Target, a DUF4926 domain-containing protein from Spirochaetia: MALQPGDEKTLNRPTFLHEGVFVIQGTLVRVVEVADGGDEVVVEYTDKEGFPHYIKGIRPEELK

Starting antibody Fv, each chain numbered sequentially: VH: EVQLVESGGGLVQPGGSLRLSCAASGFTDDDYEFSWVRQAPGKGLEWVASITSNGGTTDYADSVKGRFTISADTSKNTAYLQMNSLRAEDTAVYYCARADQGPPNFLLWGQGTLVTVSS VL: DIQMTQSPSSLSASVGDRVTITCRASQDIRDELAWYQQKPGKAPKLLIYSADSLQSGVPSRFSGSGSGTDFTLTISSLQPEDFATYYCQQLHSNTYTFGQGTKVEIK

Structure prediction before any mutation:
């Protein structure tokens, strides 16, 4: 149940903008950091050109 | 070079049906979301429905649930809005919008297509 | 659905004025709010995302603030091209509701 770095999940939240980039609902992401006693995680997605993007403040219920 | 073109609007009687299309050209991204947003004459914007490329997740405004169906054909890069049981209050310009994750990242709106529901 | 209420519904202003438009959400939406500008006969244009982040290509006289339920769009010095209708939109829930709009007119 607890998220850990390396977990691969899909975003289960509405499409949103992060640093000028749309992050589409259902995007495959990887947990790279667990913060705040497990209340928030940092996730990574890799774009089609191979560049990683890091999103802070993701709550566990926003991943499935 | 990227373009969204709505089509399928027109005059229809109450209780009738129309199918709107939103054809996207010049796009290369696999991660996107289509939305339909409508605007009644002289009124504000109203979000209608959305569909994502990832898993085909759909959502609808309460005002259209059970009457409208959003769909997409990824092979044709086109979203559709099937509108059934049309009412006078559905009269509006219907815009499609597409948010692409990218790169390139962008939000693009079409020009709109007019739907008039009148007897 | 999350209801978005804009204030005022319309306002009259002169070139050079500071204009403030507010938007209130019916529940906490964090910072997940966008502001759009729409001119007659045109599709809306995104100005602000994530409550306070300026979209690329948008003049710096536009700014956004707020979080939770209360949000503000500010135009620091109104220009002739800014006479338009402005909308907020929440992106917190999957039912991306808009506010009713604020028309900014020349005085």
């Amino acid at each position: 149940m607890a998220l850990q770095p390396g977990d691969e999940k899909t975003l289960n939240r509405p499409t949103f903008l992060h640093e000028g980039v749309f992050v589409i609902q259902g995007t495959l992401v990887r947990v790279v950091e667990v913060a705040d006693g497990g209340d928030e995680v940092v996730v990574e997605y890799t774009d089609k050109e191979g560049f990683p993007h890091y999103i802070k403040g993701i709550r566990p219920e926003e991943l499935k | 070079e990227v373009q969204l073109v709505e089509s399928g609007g027109g005059l229809v009687q109450p209780g009738g049906s129309l199918r709107l299309s939103c054809a996207a050209s010049g796009f290369t991204d696999d991660d996107y979301e289509f939305s339909w947003v409508r605007q009644a004459p002289g009124k504000g914007l109203e979000w209608v429905a959305s569909i994502t490329s990832n898993g085909g997740t759909t959502d609808y405004a309460d005002s259209v649930k059970g009457r409208f169906t959003i769909s997409a054909d990824t092979s044709k890069n086109t979203a559709y809005l099937q509108m059934n049981s049309l009412r006078a209050e559905d009269t509006a310009v219907y815009y499609c919008a597409r948010a692409d994750q990218g790169p390139p990242n962008f939000l693009l709106w079409g020009q709109g297509t007019l739907v008039t529901v009148s007897s | 659905d999350i209801q978005m209420t804009q204030s005022p519904s319309s306002l009259s202003a002169s070139v050079g004025d500071r204009v403030t438009i507010t938007c209130r959400a019916s529940q906490d939406i964090r910072d997940e709010l966008a502001w759009y500008q729409q001119k007659p006969g045109k599709a809306p244009k995104l100005l602000i995302y994530s409550a306070d982040s300026l979209q690329s290509g948008v003049p710096s006289r536009f700014s956004g603030s707020g979080s939770g339920t209360d949000f503000t769009l500010t135009i620091s010095s109104l220009q002739p091209e800014d006479f338009a209708t402005y909308y907020c939109q929440q992106l917190h829930s999957n039912t991306y509701t808009f506010g009713q709009g604020t028309k900014v007119e020349i005085k």

All complexes here are computer models, and all binding outcomes are predicted rather than measured.

## Step 1: Heavy-chain CDR3

Problem: Heavy-chain Q101 touches target F22, V23, I24 and Y45 and hydrogen-bonds to T27; heavy-chain P103 contacts target D47, K48 and E49. What does Q101I/P103K do?

Solution: Computed binding goes down, so the start remains the running best. No reliable pose emerges to explain why.

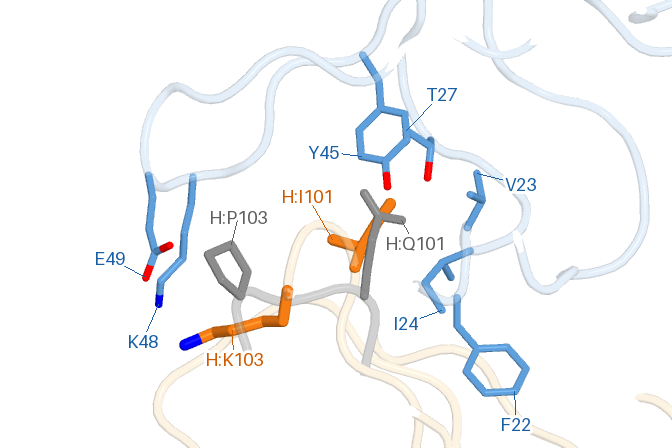
Heavy-chain Q101I/P103K, old side chains gray and new orange, with target F22, T27 and K48 in blue. In every panel, a dashed line is a polar contact in that particular model; the text counts only contacts that most of the models share.

## Step 2: Aromatics and acids

Problem: Heavy-chain F106 grazes target F22, and light-chain E32 salt-bridges target R13. How does heavy-chain F106E with light-chain E32Y fare?

Solution: The pair is predicted to boost binding and is kept. E106 stays peripheral, while Y32 hydrogen-bonds to target R13 and lies against R13 and F16. The ring's broader contact probably helps, though neither change is tested alone.

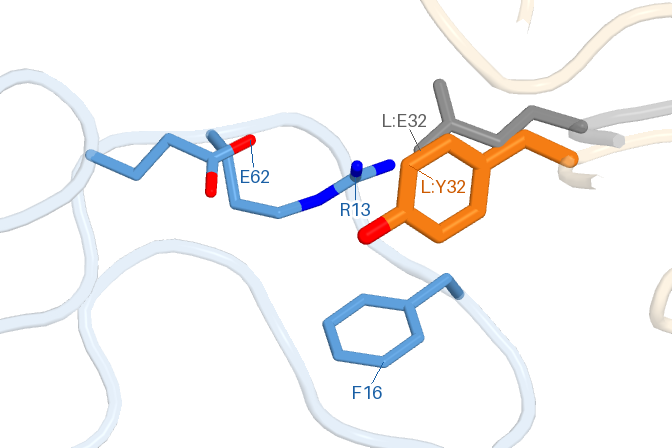
Light-chain E32Y with target R13, F16 and E62.

## Step 3: Two loops

Problem: Heavy-chain Q101 hydrogen-bonds to target I24 and T27, heavy-chain P103 brushes target E49, and light-chain R30 salt-bridges target E62 near positive R59. What follows heavy-chain Q101M/P103K with light-chain R30Q?

Solution: The variant is predicted to bind more weakly and is dropped. M101 keeps packing, K103 grazes target V21, and Q30 hydrogen-bonds to target R59. Losing Q101's hydrogen bonds and R30's salt bridge may outweigh the relieved repulsion.

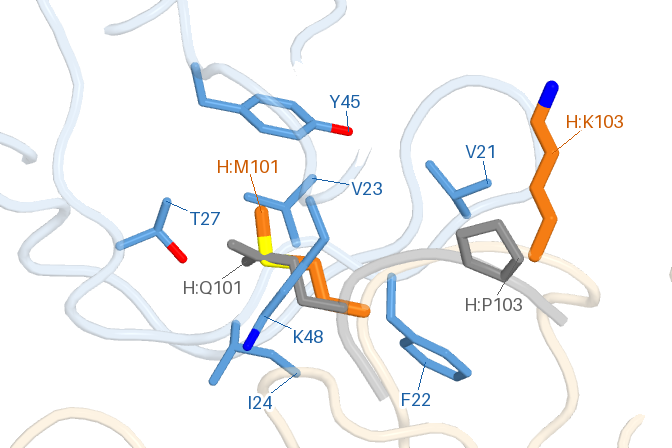
Heavy-chain Q101M/P103K with target V21, I24, T27 and Y45.

## Step 4: Light-chain position 91

Problem: Light-chain L91 hydrogen-bonds through its backbone to target R13. What does L91D do?

Solution: Computed binding goes up, giving a new running best. D91 only skims target residues 13–16, but light-chain R30 gains a salt bridge to target E40, and light-chain Y32 a hydrogen bond to target E62. The benefit appears indirect.

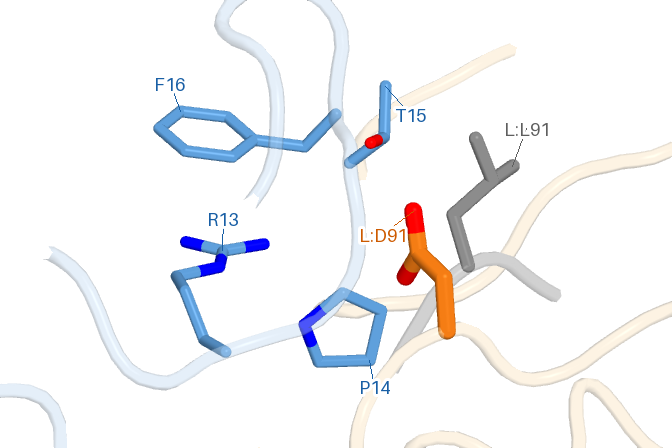
Light-chain L91D with target R13, P14, T15 and F16.

## Step 5: Amides and a hydroxyl

Problem: Heavy-chain N54 grazes target residues 24–27, and light-chain N94 grazes target P14. Light-chain framework Y49 touches target L17 and hydrogen-bonds to G20's backbone. What about heavy-chain N54D with light-chain Y49F/N94I?

Solution: Predicted binding falls steeply, and the changes are discarded. D54 has no stable contact and I94 meets target P14. F49 keeps target L17 but lacks the hydroxyl for G20, one plausible cost alongside the loss of step 4's new bonds.

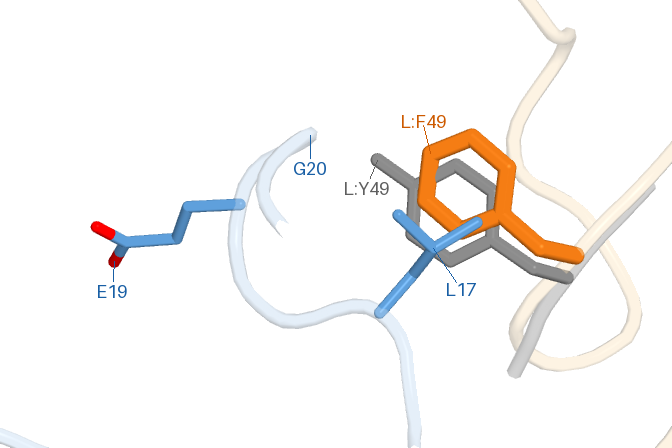
Light-chain Y49F with target L17, E19 and G20.

## Step 6: Heavy-chain position 52

Problem: Heavy-chain T52 rests against target I24. What does T52A do?

Solution: Computed binding is essentially unchanged, so the running best stands. A52 makes little contact, but heavy-chain N54 and T57 settle against target G26 and Q25, perhaps compensating.

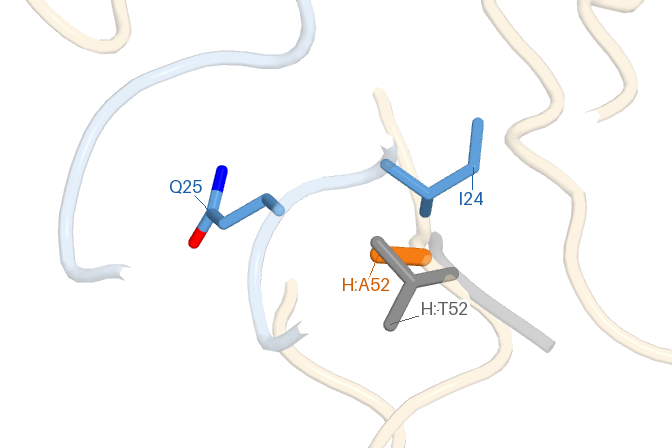
Heavy-chain T52A with target I24 and Q25.

## Step 7: Two charges

Problem: Heavy-chain E33 hydrogen-bonds to target T15. Light-chain R30 salt-bridges target E40 and E62 and hydrogen-bonds to G57's backbone. How does heavy-chain E33Q with light-chain R30G fare?

Solution: The pair is predicted to diminish binding and is dropped. Q33 retains its hydrogen bond, whereas G30 makes no lasting contact, so the missing arginine is the likelier cause.

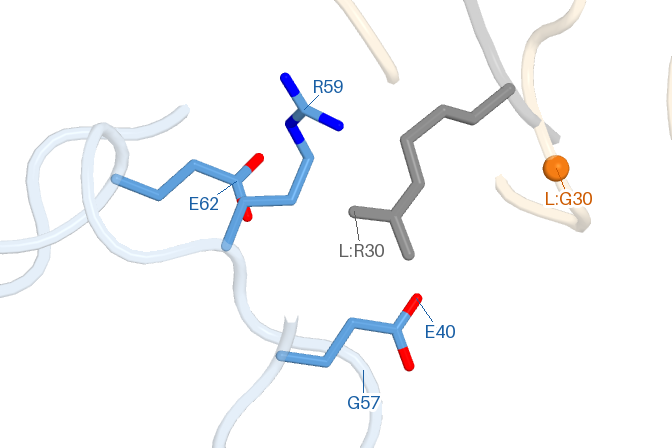
Light-chain R30G with target E40, G57, R59 and E62.

## Step 8: CDR3 amides

Problem: Heavy-chain Q101 hydrogen-bonds to target I24 and T27, while heavy-chain N105 skims target residues 20–22. What follows Q101N/N105D?

Solution: Computed binding goes down, and neither change is kept. N101 makes only glancing contacts and D105 no stable ones. Asparagine may be too short to reach glutamine's partners.

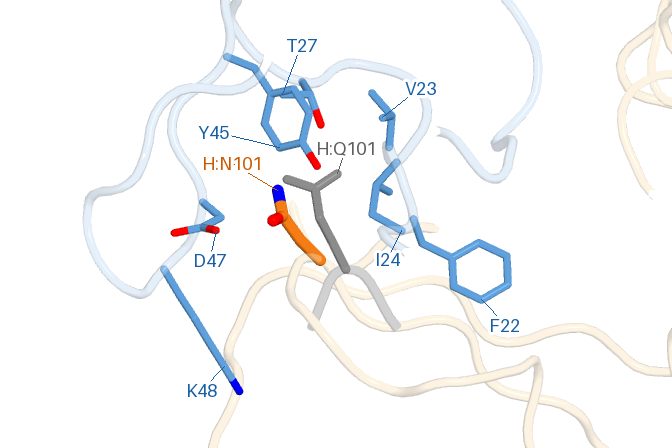
Heavy-chain Q101N with target F22, I24, T27 and Y45.

## Step 9: Three loops

Problem: Heavy-chain L107 touches target F22, and light-chain R30 pairs with target E40 and E62. Light-chain Y96 contacts target P14 and T15. What about heavy-chain L107I with light-chain R30T/Y96E?

Solution: The variant is predicted to bind far more weakly and is discarded. Threonine cannot replace arginine's salt bridges, but without a dependable pose the cause is uncertain.

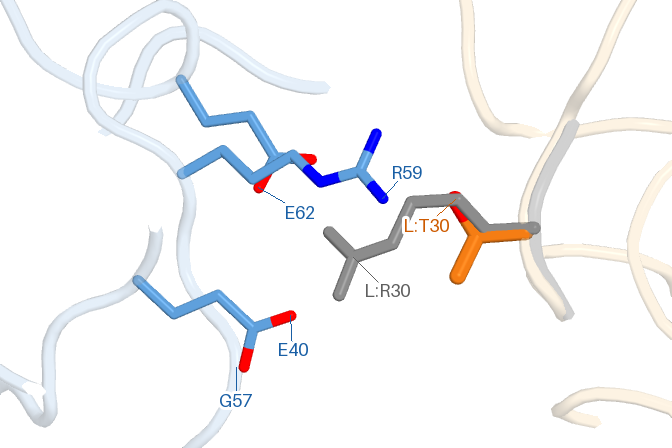
Light-chain R30T, overlaid on the earlier pose, with target E40, R59 and E62.

## Step 10: Heavy-chain CDR2, light-chain CDR3

Problem: Heavy-chain T52 touches target I24, and heavy-chain G55 has no regular partner. Light-chain Y96 meets target P14 and hydrogen-bonds to T15's backbone. What does heavy-chain T52A/G55D with light-chain Y96R do?

Solution: This design is predicted to bind more tightly and becomes the running best. A52 touches target Q25, D55 salt-bridges target K64, and R96 keeps target P14 while hydrogen-bonding to Q25. Since T52A alone is neutral, the new polar contacts probably matter more.

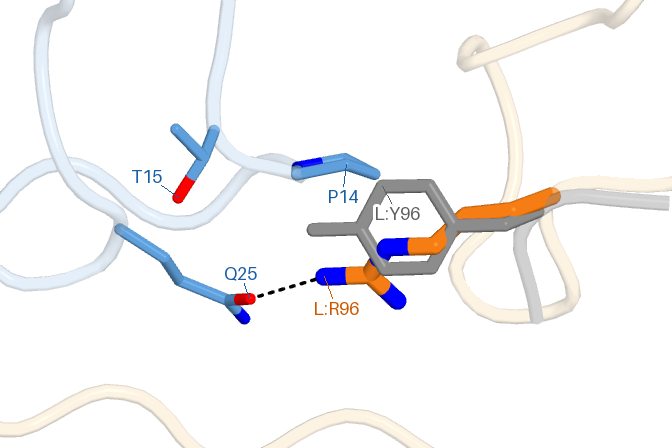
Light-chain Y96R with target P14, T15 and Q25.

## Step 11: Related side chains

Problem: Heavy-chain N54 contacts target I24, G26 and T27; heavy-chain T57 and L107 touch target Q25 and F22, respectively. How does N54Q/T57S/L107I fare?

Solution: Computed binding goes up, and all three carry forward. Q54 lies against N54's former partners, I107 keeps target F22, and heavy-chain S57 and D59 both hydrogen-bond to target Q25. Better pairing of that amide may explain the gain.

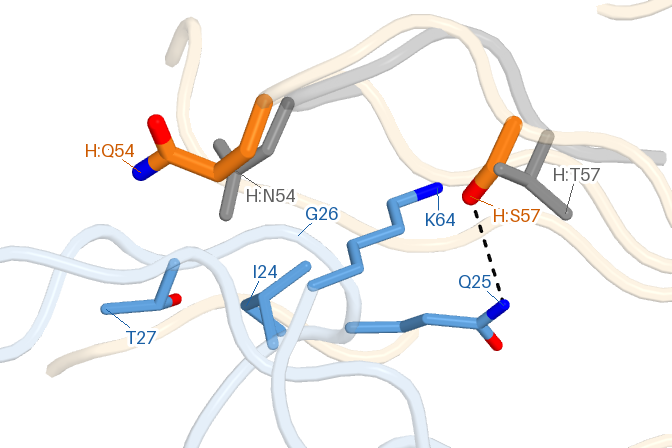
Heavy-chain N54Q/T57S with target I24, Q25, G26 and T27.

## Step 12: Aspartates and a serine

Problem: Heavy-chain D29 salt-bridges target K48, heavy-chain D100 grazes target F22 and I24, and light-chain S93 brushes target P14. What follows heavy-chain D29F/D100S with light-chain S93P?

Solution: The set is predicted to diminish binding sharply and is dropped. No trustworthy pose results, so a lost salt bridge or proline-induced strain remains a guess.

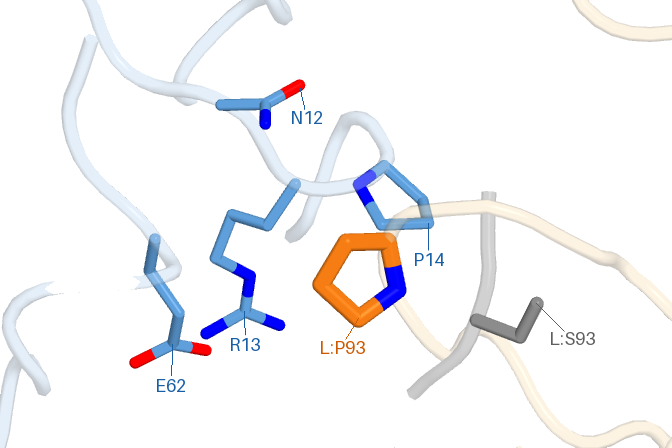
Light-chain S93P, overlaid on the earlier pose, with target N12, R13 and P14.

## Step 13: Heavy-chain CDR1 and CDR3

Problem: Heavy-chain D31 touches target I24 and K48, heavy-chain Y32 grazes target I24, and heavy-chain P103 meets target E49. What does D31L/Y32I/P103D do?

Solution: Computed binding goes down, leaving the running best in place. L31 keeps only target I24, I32 stays marginal, and D103 disengages. Removing an acid near target K48 and adding one near E49 may both be unfavorable.

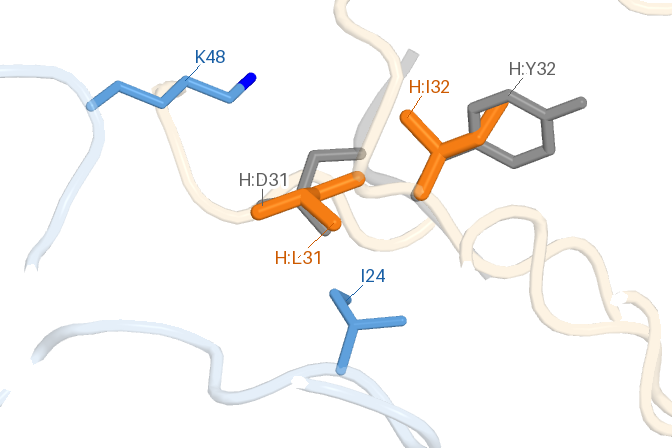
Heavy-chain D31L/Y32I with target I24 and K48.

## Step 14: Light-chain position 96

Problem: Light-chain R96 rests against target P14 and hydrogen-bonds to Q25. What about R96M?

Solution: This single change is predicted to weaken binding greatly and is rejected. M96 still touches target P14, but Q25 loses its hydrogen bonds to this position and to heavy-chain S57 and D59. Arginine seems to support a network spanning both chains.

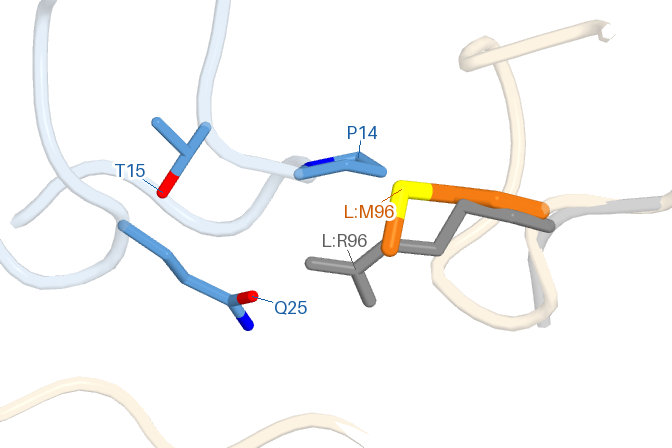
Light-chain R96M with target P14, T15 and Q25.

## Step 15: Shorter side chains

Problem: Heavy-chain Y32 grazes target I24; heavy-chain E33 and light-chain R96 hydrogen-bond to target T15 and Q25, respectively. How does heavy-chain Y32D/E33D with light-chain R96K fare?

Solution: Computed binding drops sharply, and the changes are discarded. D32 stays marginal and D33 keeps its hydrogen bond. K96 touches target P14, but it and heavy-chain D59 lack bonds to target Q25. Positive charge alone may not replace arginine, though the accompanying changes could contribute.

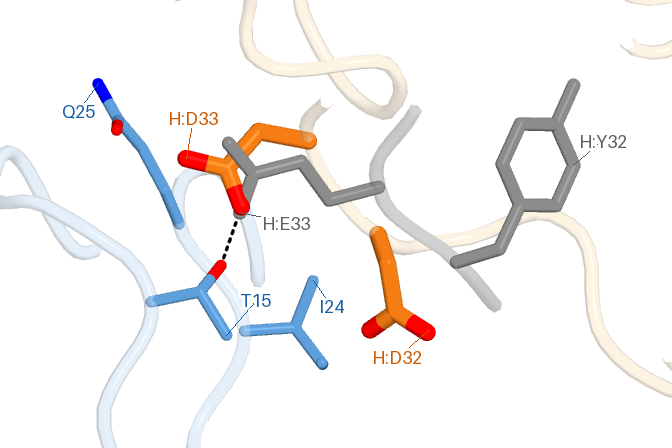
Heavy-chain Y32D/E33D with target T15, I24 and Q25.

## What the target wants

The overall best, from step 11, is predicted to bind far more tightly than the start. It carries heavy-chain T52A/N54Q/G55D/T57S/F106E/L107I and light-chain E32Y/L91D/Y96R.

Final sequence: VH: EVQLVESGGGLVQPGGSLRLSCAASGFTDDDYEFSWVRQAPGKGLEWVASIASQDGSTDYADSVKGRFTISADTSKNTAYLQMNSLRAEDTAVYYCARADQGPPNEILWGQGTLVTVSS VL: DIQMTQSPSSLSASVGDRVTITCRASQDIRDYLAWYQQKPGKAPKLLIYSADSLQSGVPSRFSGSGSGTDFTLTISSLQPEDFATYYCQQDHSNTRTFGQGTKVEIK

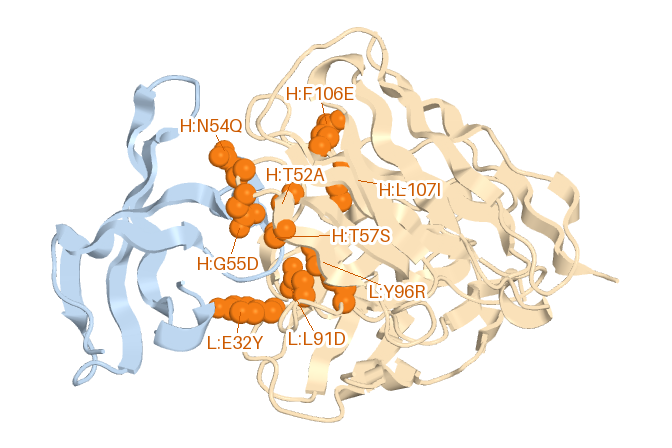
The final complex, target pale blue and binder pale orange, with changed side chains as orange spheres.

The predictions favor surrounding target Q25 with hydrogen-bond partners: light-chain R96, the best-supported choice, plus heavy-chain S57 and D59. They also favor complementary charges, with light-chain R30 facing target E40 and E62, heavy-chain CDR1 aspartates near target K48, and heavy-chain D55 beside target K64.

Tyrosines suit light-chain position 32, against target R13 and E62, and light-chain position 49, against target L17 and G20, combining packing with hydrogen bonding. Heavy-chain A99 and I107 offer nonpolar surface to target F22, heavy-chain E33 hydrogen-bonds to target T15, and light-chain D91 seems to help indirectly.

The predictions disfavor methionine at light-chain position 96. Replacing light-chain R30 or Y49, or heavy-chain D29, Q101 or P103, also accompanies weaker computed binding, though always alongside other changes.